# A nanobody against the ComK regulator YlbF/YmcA

A glutamate in an acidic stretch of helix stood out at this site, with several residues of the starting nanobody's CDR2 loop gathered around it. The target was the control of competence regulator ComK, YlbF/YmcA, from Brotaphodocola catenula. Every structure and outcome here reflects a prediction model's view of the interface, not a laboratory measurement.

Target sequence: MKREHSGEIGRRMYPVMQRFRERARAEFVLLQPKLREEMEEAAKASDHYAQLRLELDQRHCIDEMIEKITSAYECELNWTYMAGILDCLRFLEETDGGDFI

Starting nanobody: QVQLVESGGGLVQAGGSLRLSCAASGRTHSIDITGWFRQAPGKEREIVGAISRSGSNTYYADSVRGRVTISRDYAQNTVYLQMNSLKPEDTAVYYCAALRFLLLLSFFSEDNADYWGQGTQVTVSS

Computed backbone of the complex, before any changes:
Amino acid sequence: MKREHSGEIGRRMYPVMQRFRERARAEFVLLQPKLREEMEEAAKASDHYAQLRLELDQRHCIDEMIEKITSAYECELNWTYMAGILDCLRFLEETDGGDFI
Amino acid sequence: QVQLVESGGGLVQAGGSLRLSCAASGRTHSIDITGWFRQAPGKEREIVGAISRSGSNTYYADSVRGRVTISRDYAQNTVYLQMNSLKPEDTAVYYCAALRFLLLLSFFSEDNADYWGQGTQVTVSS
């Protein structure tokens, strides 16, 4: 009964969660030193790619590939954020609101 | 180094249309996101919208959604802002800006843009 409804809560909250996710990203996620290091390495790779002498259609094709791959990763990250919220809600349901006496 | 030059600003009557251009020169292949900001007299600068490197993804602020279109000529390294159904509150200096990191549109902001144009004035009369 309660397990059948756990996904329903996530579906109802998804349109609202975009604002919460963006705040969490700005205030916590993007401040992590390890992520900053990874982003710096990605930027160096991007600069190297930008300096290659490619034909226009080759560059456009690769840019499309990069954008589709990063879009897929962002989609997964957004749903992972939602999954974390759902896990928290399920934990509360199974422990009757987190009563730890 | 990247240089951005806006053009196409001017005076237009309410209900009219205007197309702004942002021509990029220099190391333009390092640009990941190009976008438009505007600043009305006495107000803070705000994002209007943005477009990805390939042109496949766009973002629009709620204040202009449905009335503007951002597009790009990939071969000419030029980004366009087509504005329709213009209102007096659209009067502002419009700036082109670009970010050189490989980042998603949701990350693009006034604070992280790497390059800015000088701006072009748009005035919408009643």

Numbering runs sequentially along each chain, not by an antibody scheme. The glutamate was target E67, near D63 and E64. The binder's CDR1 lay by target A50 and R59, while CDR3 reached from target A43 to E74 and L30. All mutations were in the binder, each variant being built on the incumbent, the best design up to then.

## 1. S54N and S106D

Binder S54 in CDR2 had hydrogen-bonded to target E67 and rested against D63 and E64; S106 in CDR3 had hydrogen-bonded to target E74. With both mutations in place, predicted binding fell. No reliable pose emerged. Aspartate might have repelled E74, but neither mutation was tested alone.

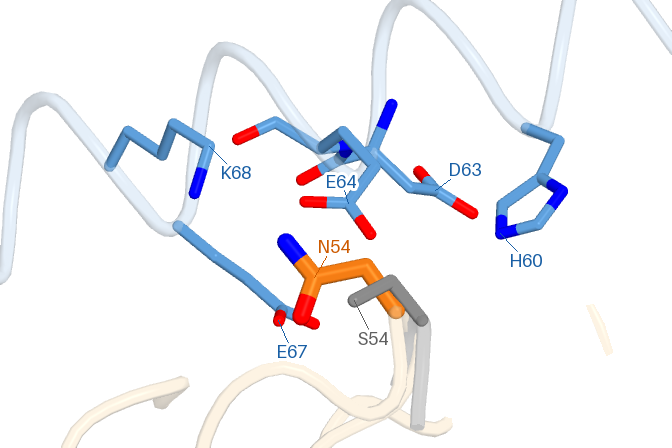
S54N laid onto the earlier pose near target D63, E64 and E67, with the old side chain gray, the new one orange and target residues blue. Each close-up shows one of several predicted models, with close polar atoms joined by dashes; the text counts only contacts that most of the models share.

## 2. S56V

Binder S56 in CDR2 had formed a hydrogen bond with target E64. The complex with S56V was likely no different in strength from the incumbent's. Valine lay against target E64, E67 and K68, perhaps offsetting the lost bond and the contacts lost elsewhere with Q51, S46 and I66.

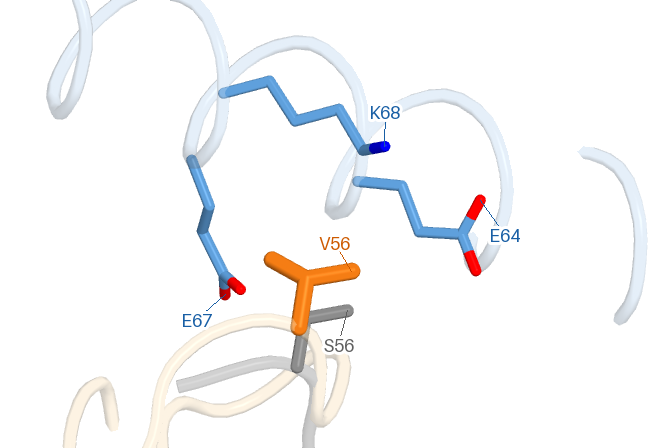
S56V beside target E64, E67 and K68.

## 3. S52N and R100K

Binder S52 in CDR2 had hydrogen-bonded to target E67, and R100 in CDR3 had a salt bridge with target D47. Following these mutations, the binder was predicted to bind more weakly. Its placement was uncertain. Lysine kept the charge, so the longer asparagine crowding E67 was a possible, unproven cause.

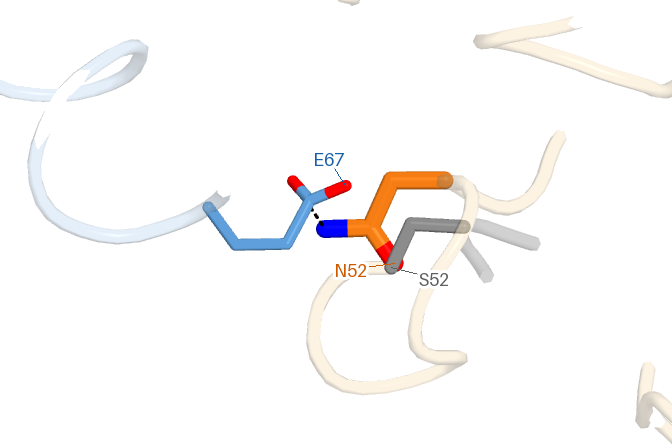
S52N beside target E67.

## 4. S56Y

This mutation again removed the binder serine bonded to target E64. According to the model, S56Y likely enhanced binding, and the variant became the incumbent. Tyrosine packed against target E67 and K68, and binder S52 settled against E67. The contacts with target Q51, S46 and I66 vanished as with valine, suggesting that the advantage came from a broad ring covering the carbon stems of the charged side chains.

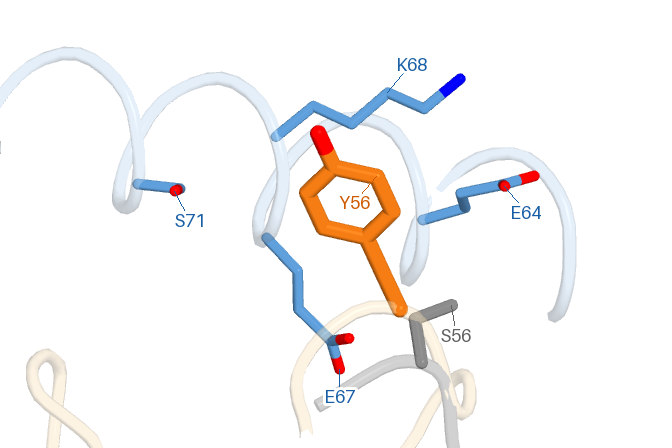
S56Y with target E64, E67, K68 and S71.

## 5. S52R, Y56Q and F101L

Binder S52 had bonded to target E67, Y56 had covered E67 and K68, and F101 in CDR3 had rested on target A42, A43 and S46. Set against the incumbent, the variant was far inferior in predicted binding. The model could not place it confidently. Losing both rings and enlarging position 52 could each have contributed.

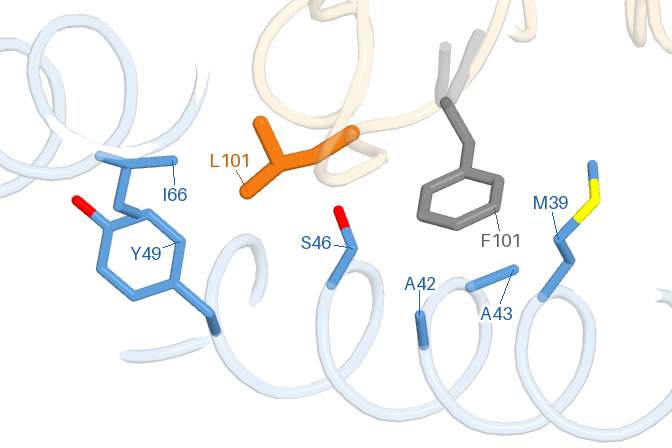
F101L near target M39, A42, A43 and S46.

## 6. H29E, S54A and L104Y

Binder H29 in CDR1 had touched target A50 and R59, S54 had bonded to target H60 and E67, and L104 in CDR3 had lain against target E74. With these mutations in place, predicted binding rose, and all were carried forward.

Binder E29 kept the same neighbours, its charge plausibly suiting R59. A54 still fitted against target D63 and E64 and retained the backbone bond to E67, while Y56 gained such a bond. Y104 spread across target T70, E74 and L77. No mutation could be credited individually.

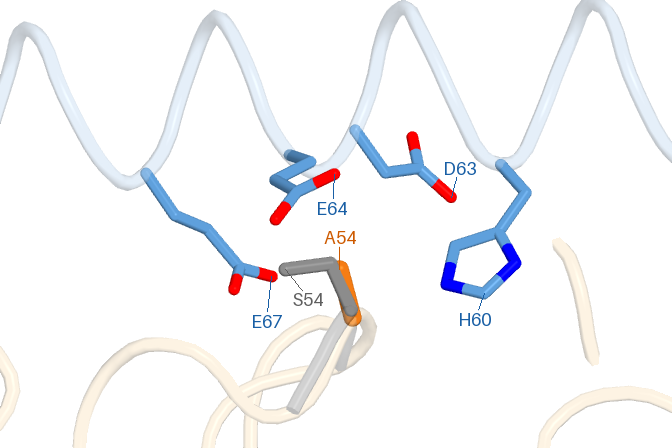
S54A among target H60, D63, E64 and E67.

## 7. G55A and Y104F

The backbone of binder G55 in CDR2 had bonded to target E67, and Y104 had covered target T70, E74 and L77. The mutant complex was likely much looser than the incumbent's. F104 kept those contacts and added target Y73, but A55 only grazed E67, and binder E29 left target R59. The loop may have needed glycine's backbone freedom, though the missing tyrosine hydroxyl could also have mattered.

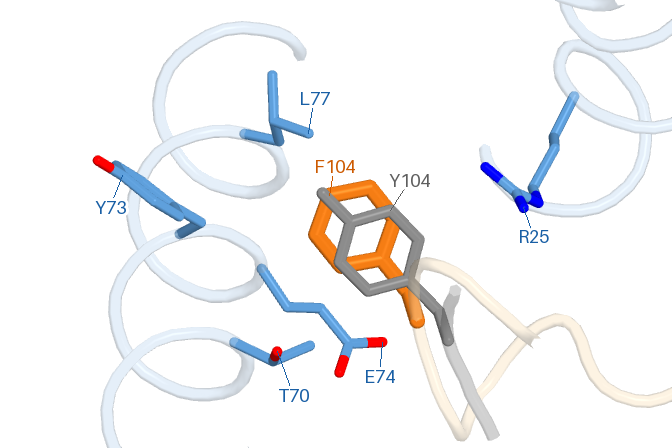
Y104F with target T70, Y73, E74 and L77.

## 8. Y56P and L103I

Binder Y56 had made a backbone bond to target E67 and packed on E67, K68 and S71; L103 in CDR3 had only brushed target T70. Following these mutations, modelled binding was far weaker. No dependable pose was found. Proline lacks both the aromatic ring and a backbone NH, making it the likelier cause.

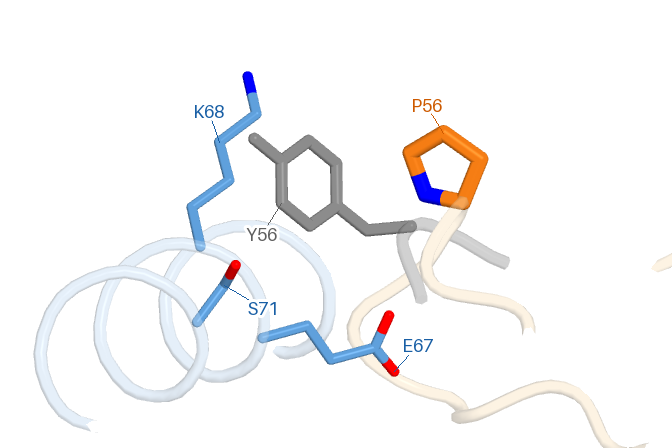
Y56P laid onto the earlier pose near target E67, K68 and S71.

## 9. N57Y

Binder N57 in CDR2 had hydrogen-bonded to the backbone of target E67. By the model's account, N57Y likely diminished binding. The new ring lay on target E67 and S71, while binder Y56 shifted from E67 and K68 to E64. The tyrosines apparently competed for one surface, and the asparagine's bond was lost too.

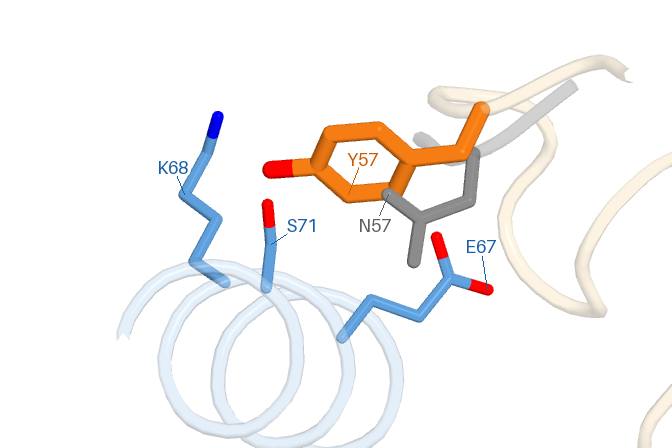
N57Y beside target E67, K68 and S71.

## 10. R53L, L103F and Y104R

Binder R53 in CDR2 had a salt bridge with target D63 and a backbone bond to E67. L103 had grazed target T70, and Y104 had covered T70, E74 and L77. Against the incumbent, this variant's predicted binding was greatly inferior. It had no trustworthy pose. Removing a positive charge from the acidic patch may have hurt, as may the CDR3 changes.

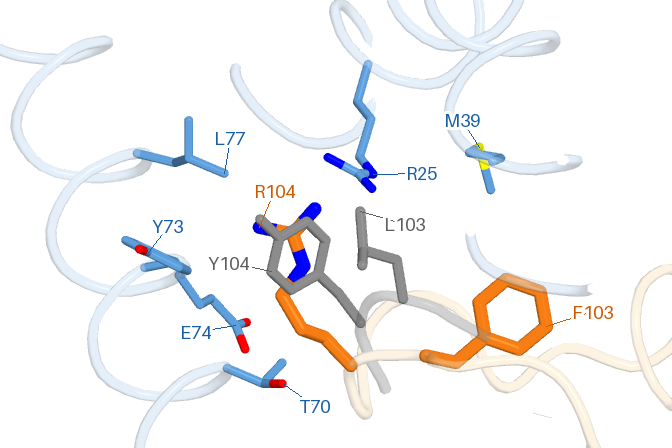
Y104R and L103F near target M39, T70, Y73, E74 and L77.

## 11. Y56E

The ring of binder Y56 had spanned target E67, K68 and S71. With Y56E in place, computed binding dropped. Glutamate kept the backbone bond to E67 and formed a salt bridge with target K68, but sat close to the like-charged E64. Repulsion and the lost ring probably outweighed the new pairing.

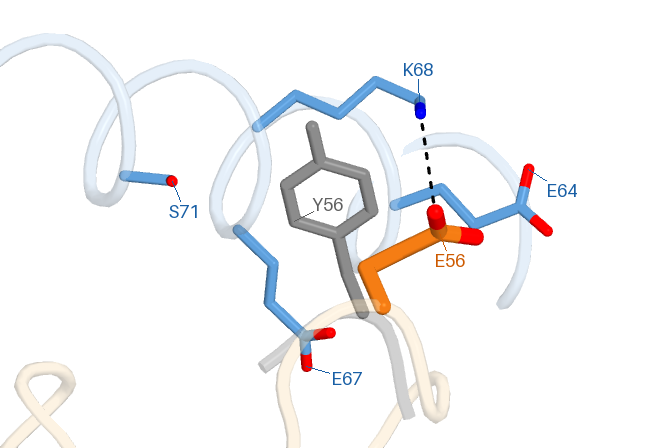
Y56E among target E64, E67, K68 and S71.

## 12. R27K, S52T and F101V

Binder R27 in CDR1 had skimmed target Q51, S52 had bonded to target E67, and F101 had covered target A42, A43 and S46. The resulting complex was likely looser than the incumbent's. T52 preserved serine's contacts, whereas neither K27 nor V101 held a stable one. Valine's short reach seemed the best explanation.

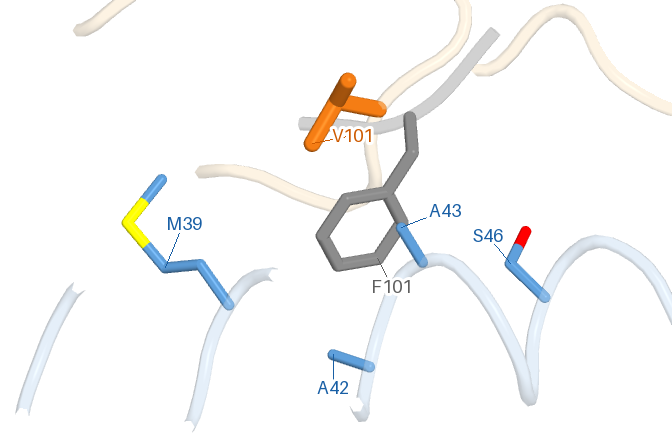
F101V opposite target M39, A42, A43 and S46.

## 13. S52Y, G55E and Y56N

Binder S52, G55 and Y56 had all hydrogen-bonded to target E67, with Y56 also lying on K68 and S71. After these mutations, the binder was expected to bind much more weakly. The model settled on no convincing pose. Added bulk, an acid beside E67 and the loss of the ring at 56 were all plausible causes.

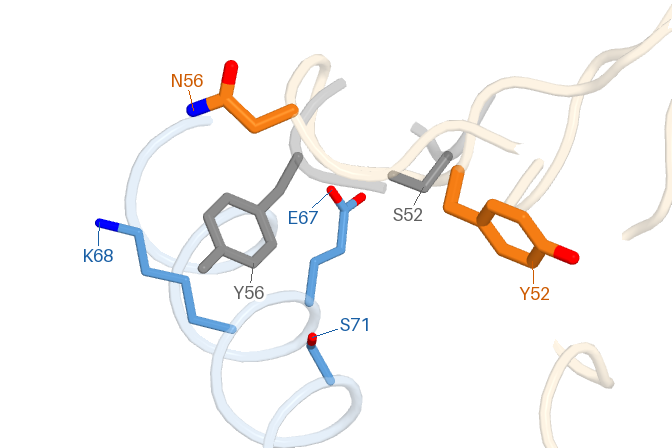
Y56N and S52Y laid onto the earlier pose near target E67, K68 and S71.

## 14. D32R and R100K

Binder D32 in CDR1 had made only glancing contact with target S46, and R100 by now had no lasting partner. In the model, the pair likely enhanced binding, and this variant became the incumbent. R32 formed salt bridges with target D63 and E67, K100 brushed target S46, and binder S106 gained a bond to target R25. Reversing the charge beside the acidic patch probably mattered most, though it was not tested separately.

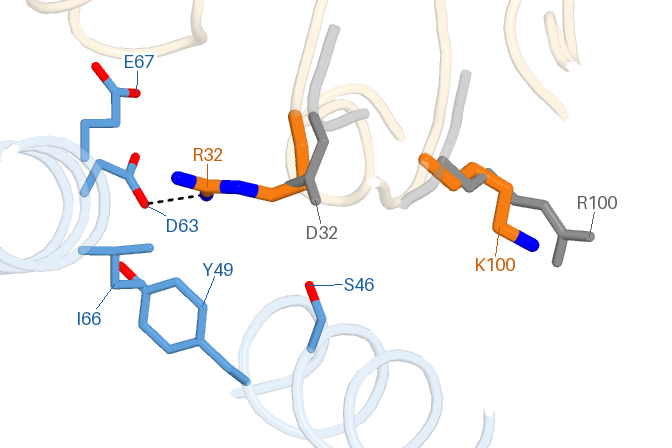
D32R and R100K with target S46, D63 and E67.

## 15. R32M, G55Y and F107M

Binder R32 had bridged target D63 and E67, G55 had bonded to E67, and F107 in CDR3 had packed against target R25 and L30. Compared with the incumbent, the variant was far inferior in modelled binding. Its pose was unresolved. Methionine could not form arginine's salt bridges, but the other mutations may have shared the blame.

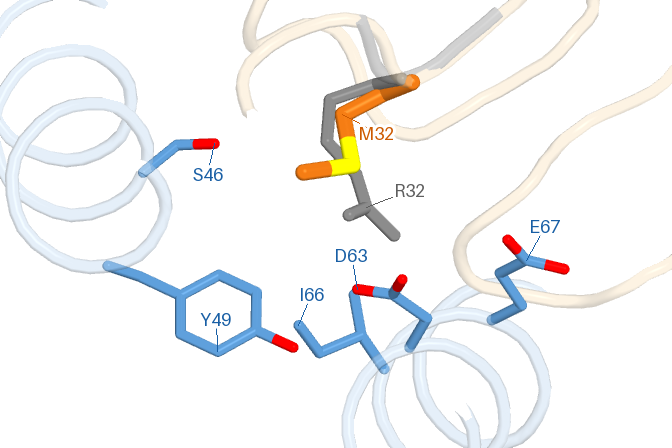
R32M laid onto the earlier pose near target S46, D63 and E67.

## 16. A54S, Y56S and Y104L

These mutations restored the starting residues where binder A54 had touched target D63, E64 and E67, Y56 had covered E67, K68 and S71, and Y104 had covered Y73, E74 and L77. With the reversions in place, predicted binding declined. Both serines hydrogen-bonded to E67, but binder G55 lost its bond there and L104 reached only target E74. Hydroxyl bonds apparently could not replace aromatic packing.

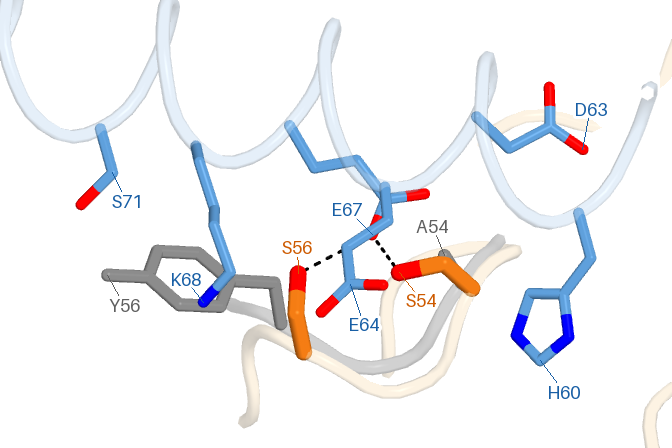
A54S and Y56S with target H60, D63, E64, E67 and K68.

## 17. A54P and Y104W

Binder A54 had made a backbone bond to target E67, and Y104 had rested on target Y73, E74 and L77. The complex bearing both mutations was likely far looser than the incumbent's. P54 still packed but lost that bond, while binder R32 and R53 lost their salt bridge and backbone bond, respectively, to E67. W104 moved over to target R25 and L30. Either disruption could have been responsible.

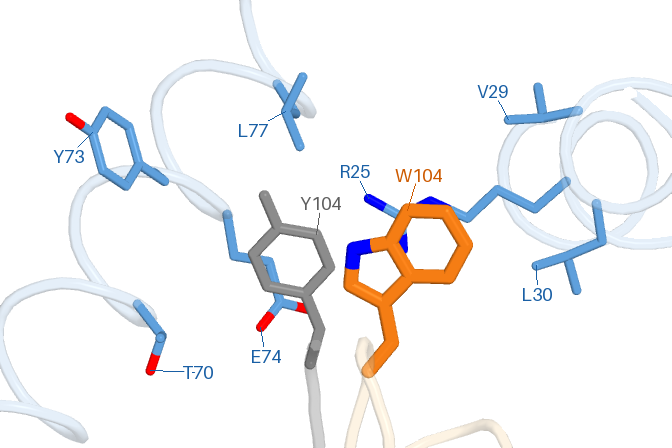
Y104W among target R25, L30, Y73, E74 and L77.

## 18. F101W and L102I

Binder F101 had covered target M39, A42, A43 and S46, while L102 had no persistent contact. Following these mutations, the binder was predicted to bind about as strongly as before, and the incumbent stayed. W101 covered the same residues and I102 remained unengaged, suggesting that a larger ring added little.

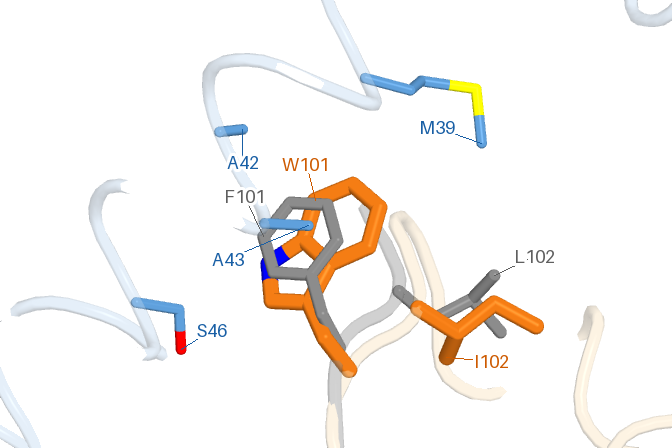
F101W and L102I near target M39, A42, A43 and S46.

## The final design

Variant 14 was the best overall, carrying H29E, D32R, S54A, S56Y, R100K and L104Y. Its predicted binding was far better than the starting design's, with moderate confidence in the interface.

Final sequence: QVQLVESGGGLVQAGGSLRLSCAASGRTESIRITGWFRQAPGKEREIVGAISRAGYNTYYADSVRGRVTISRDYAQNTVYLQMNSLKPEDTAVYYCAALKFLLYLSFFSEDNADYWGQGTQVTVSS

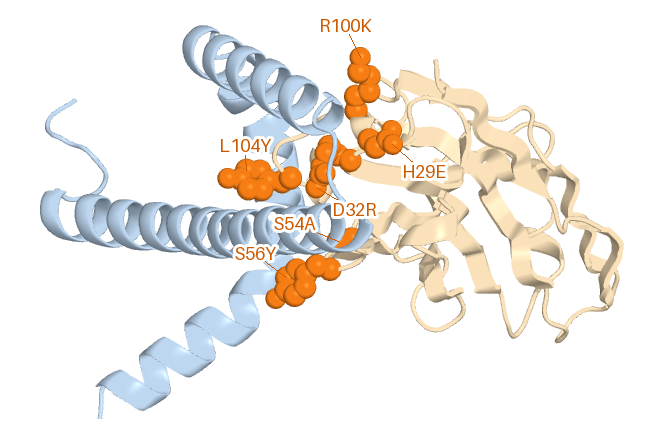
The final complex, with the target pale blue, the binder pale orange and side chains that differ from the start as orange spheres.

## What this target wants

The predictions favored a binder centred on target E67. Its CDR2 kept a small hydroxyl side chain at 52, a small residue at 54, glycine at 55 and asparagine at 57, with backbone bonds to E67 along positions 53 to 56. Arginines at binder 32 and 53 complemented the acidic patch. Tyrosine at binder 56, lying over target E67 and K68, was the one gain shown by a lone mutation.

Farther out, the favored design placed aromatic rings on the helices: binder F101 on target M39 to S46, Y104 on target Y73, E74 and L77, and F107 on target R25 and L30. Binder framework Y74 held target L56, H60 and D63, and S106 bonded to target R25 and E74.

The predictions argued against an acid at binder 56 or a second tyrosine at 57. Less directly, since these came in combination, they also disfavored proline in CDR2, replacing G55, bulk at 52, shrinking F101 and removing either arginine.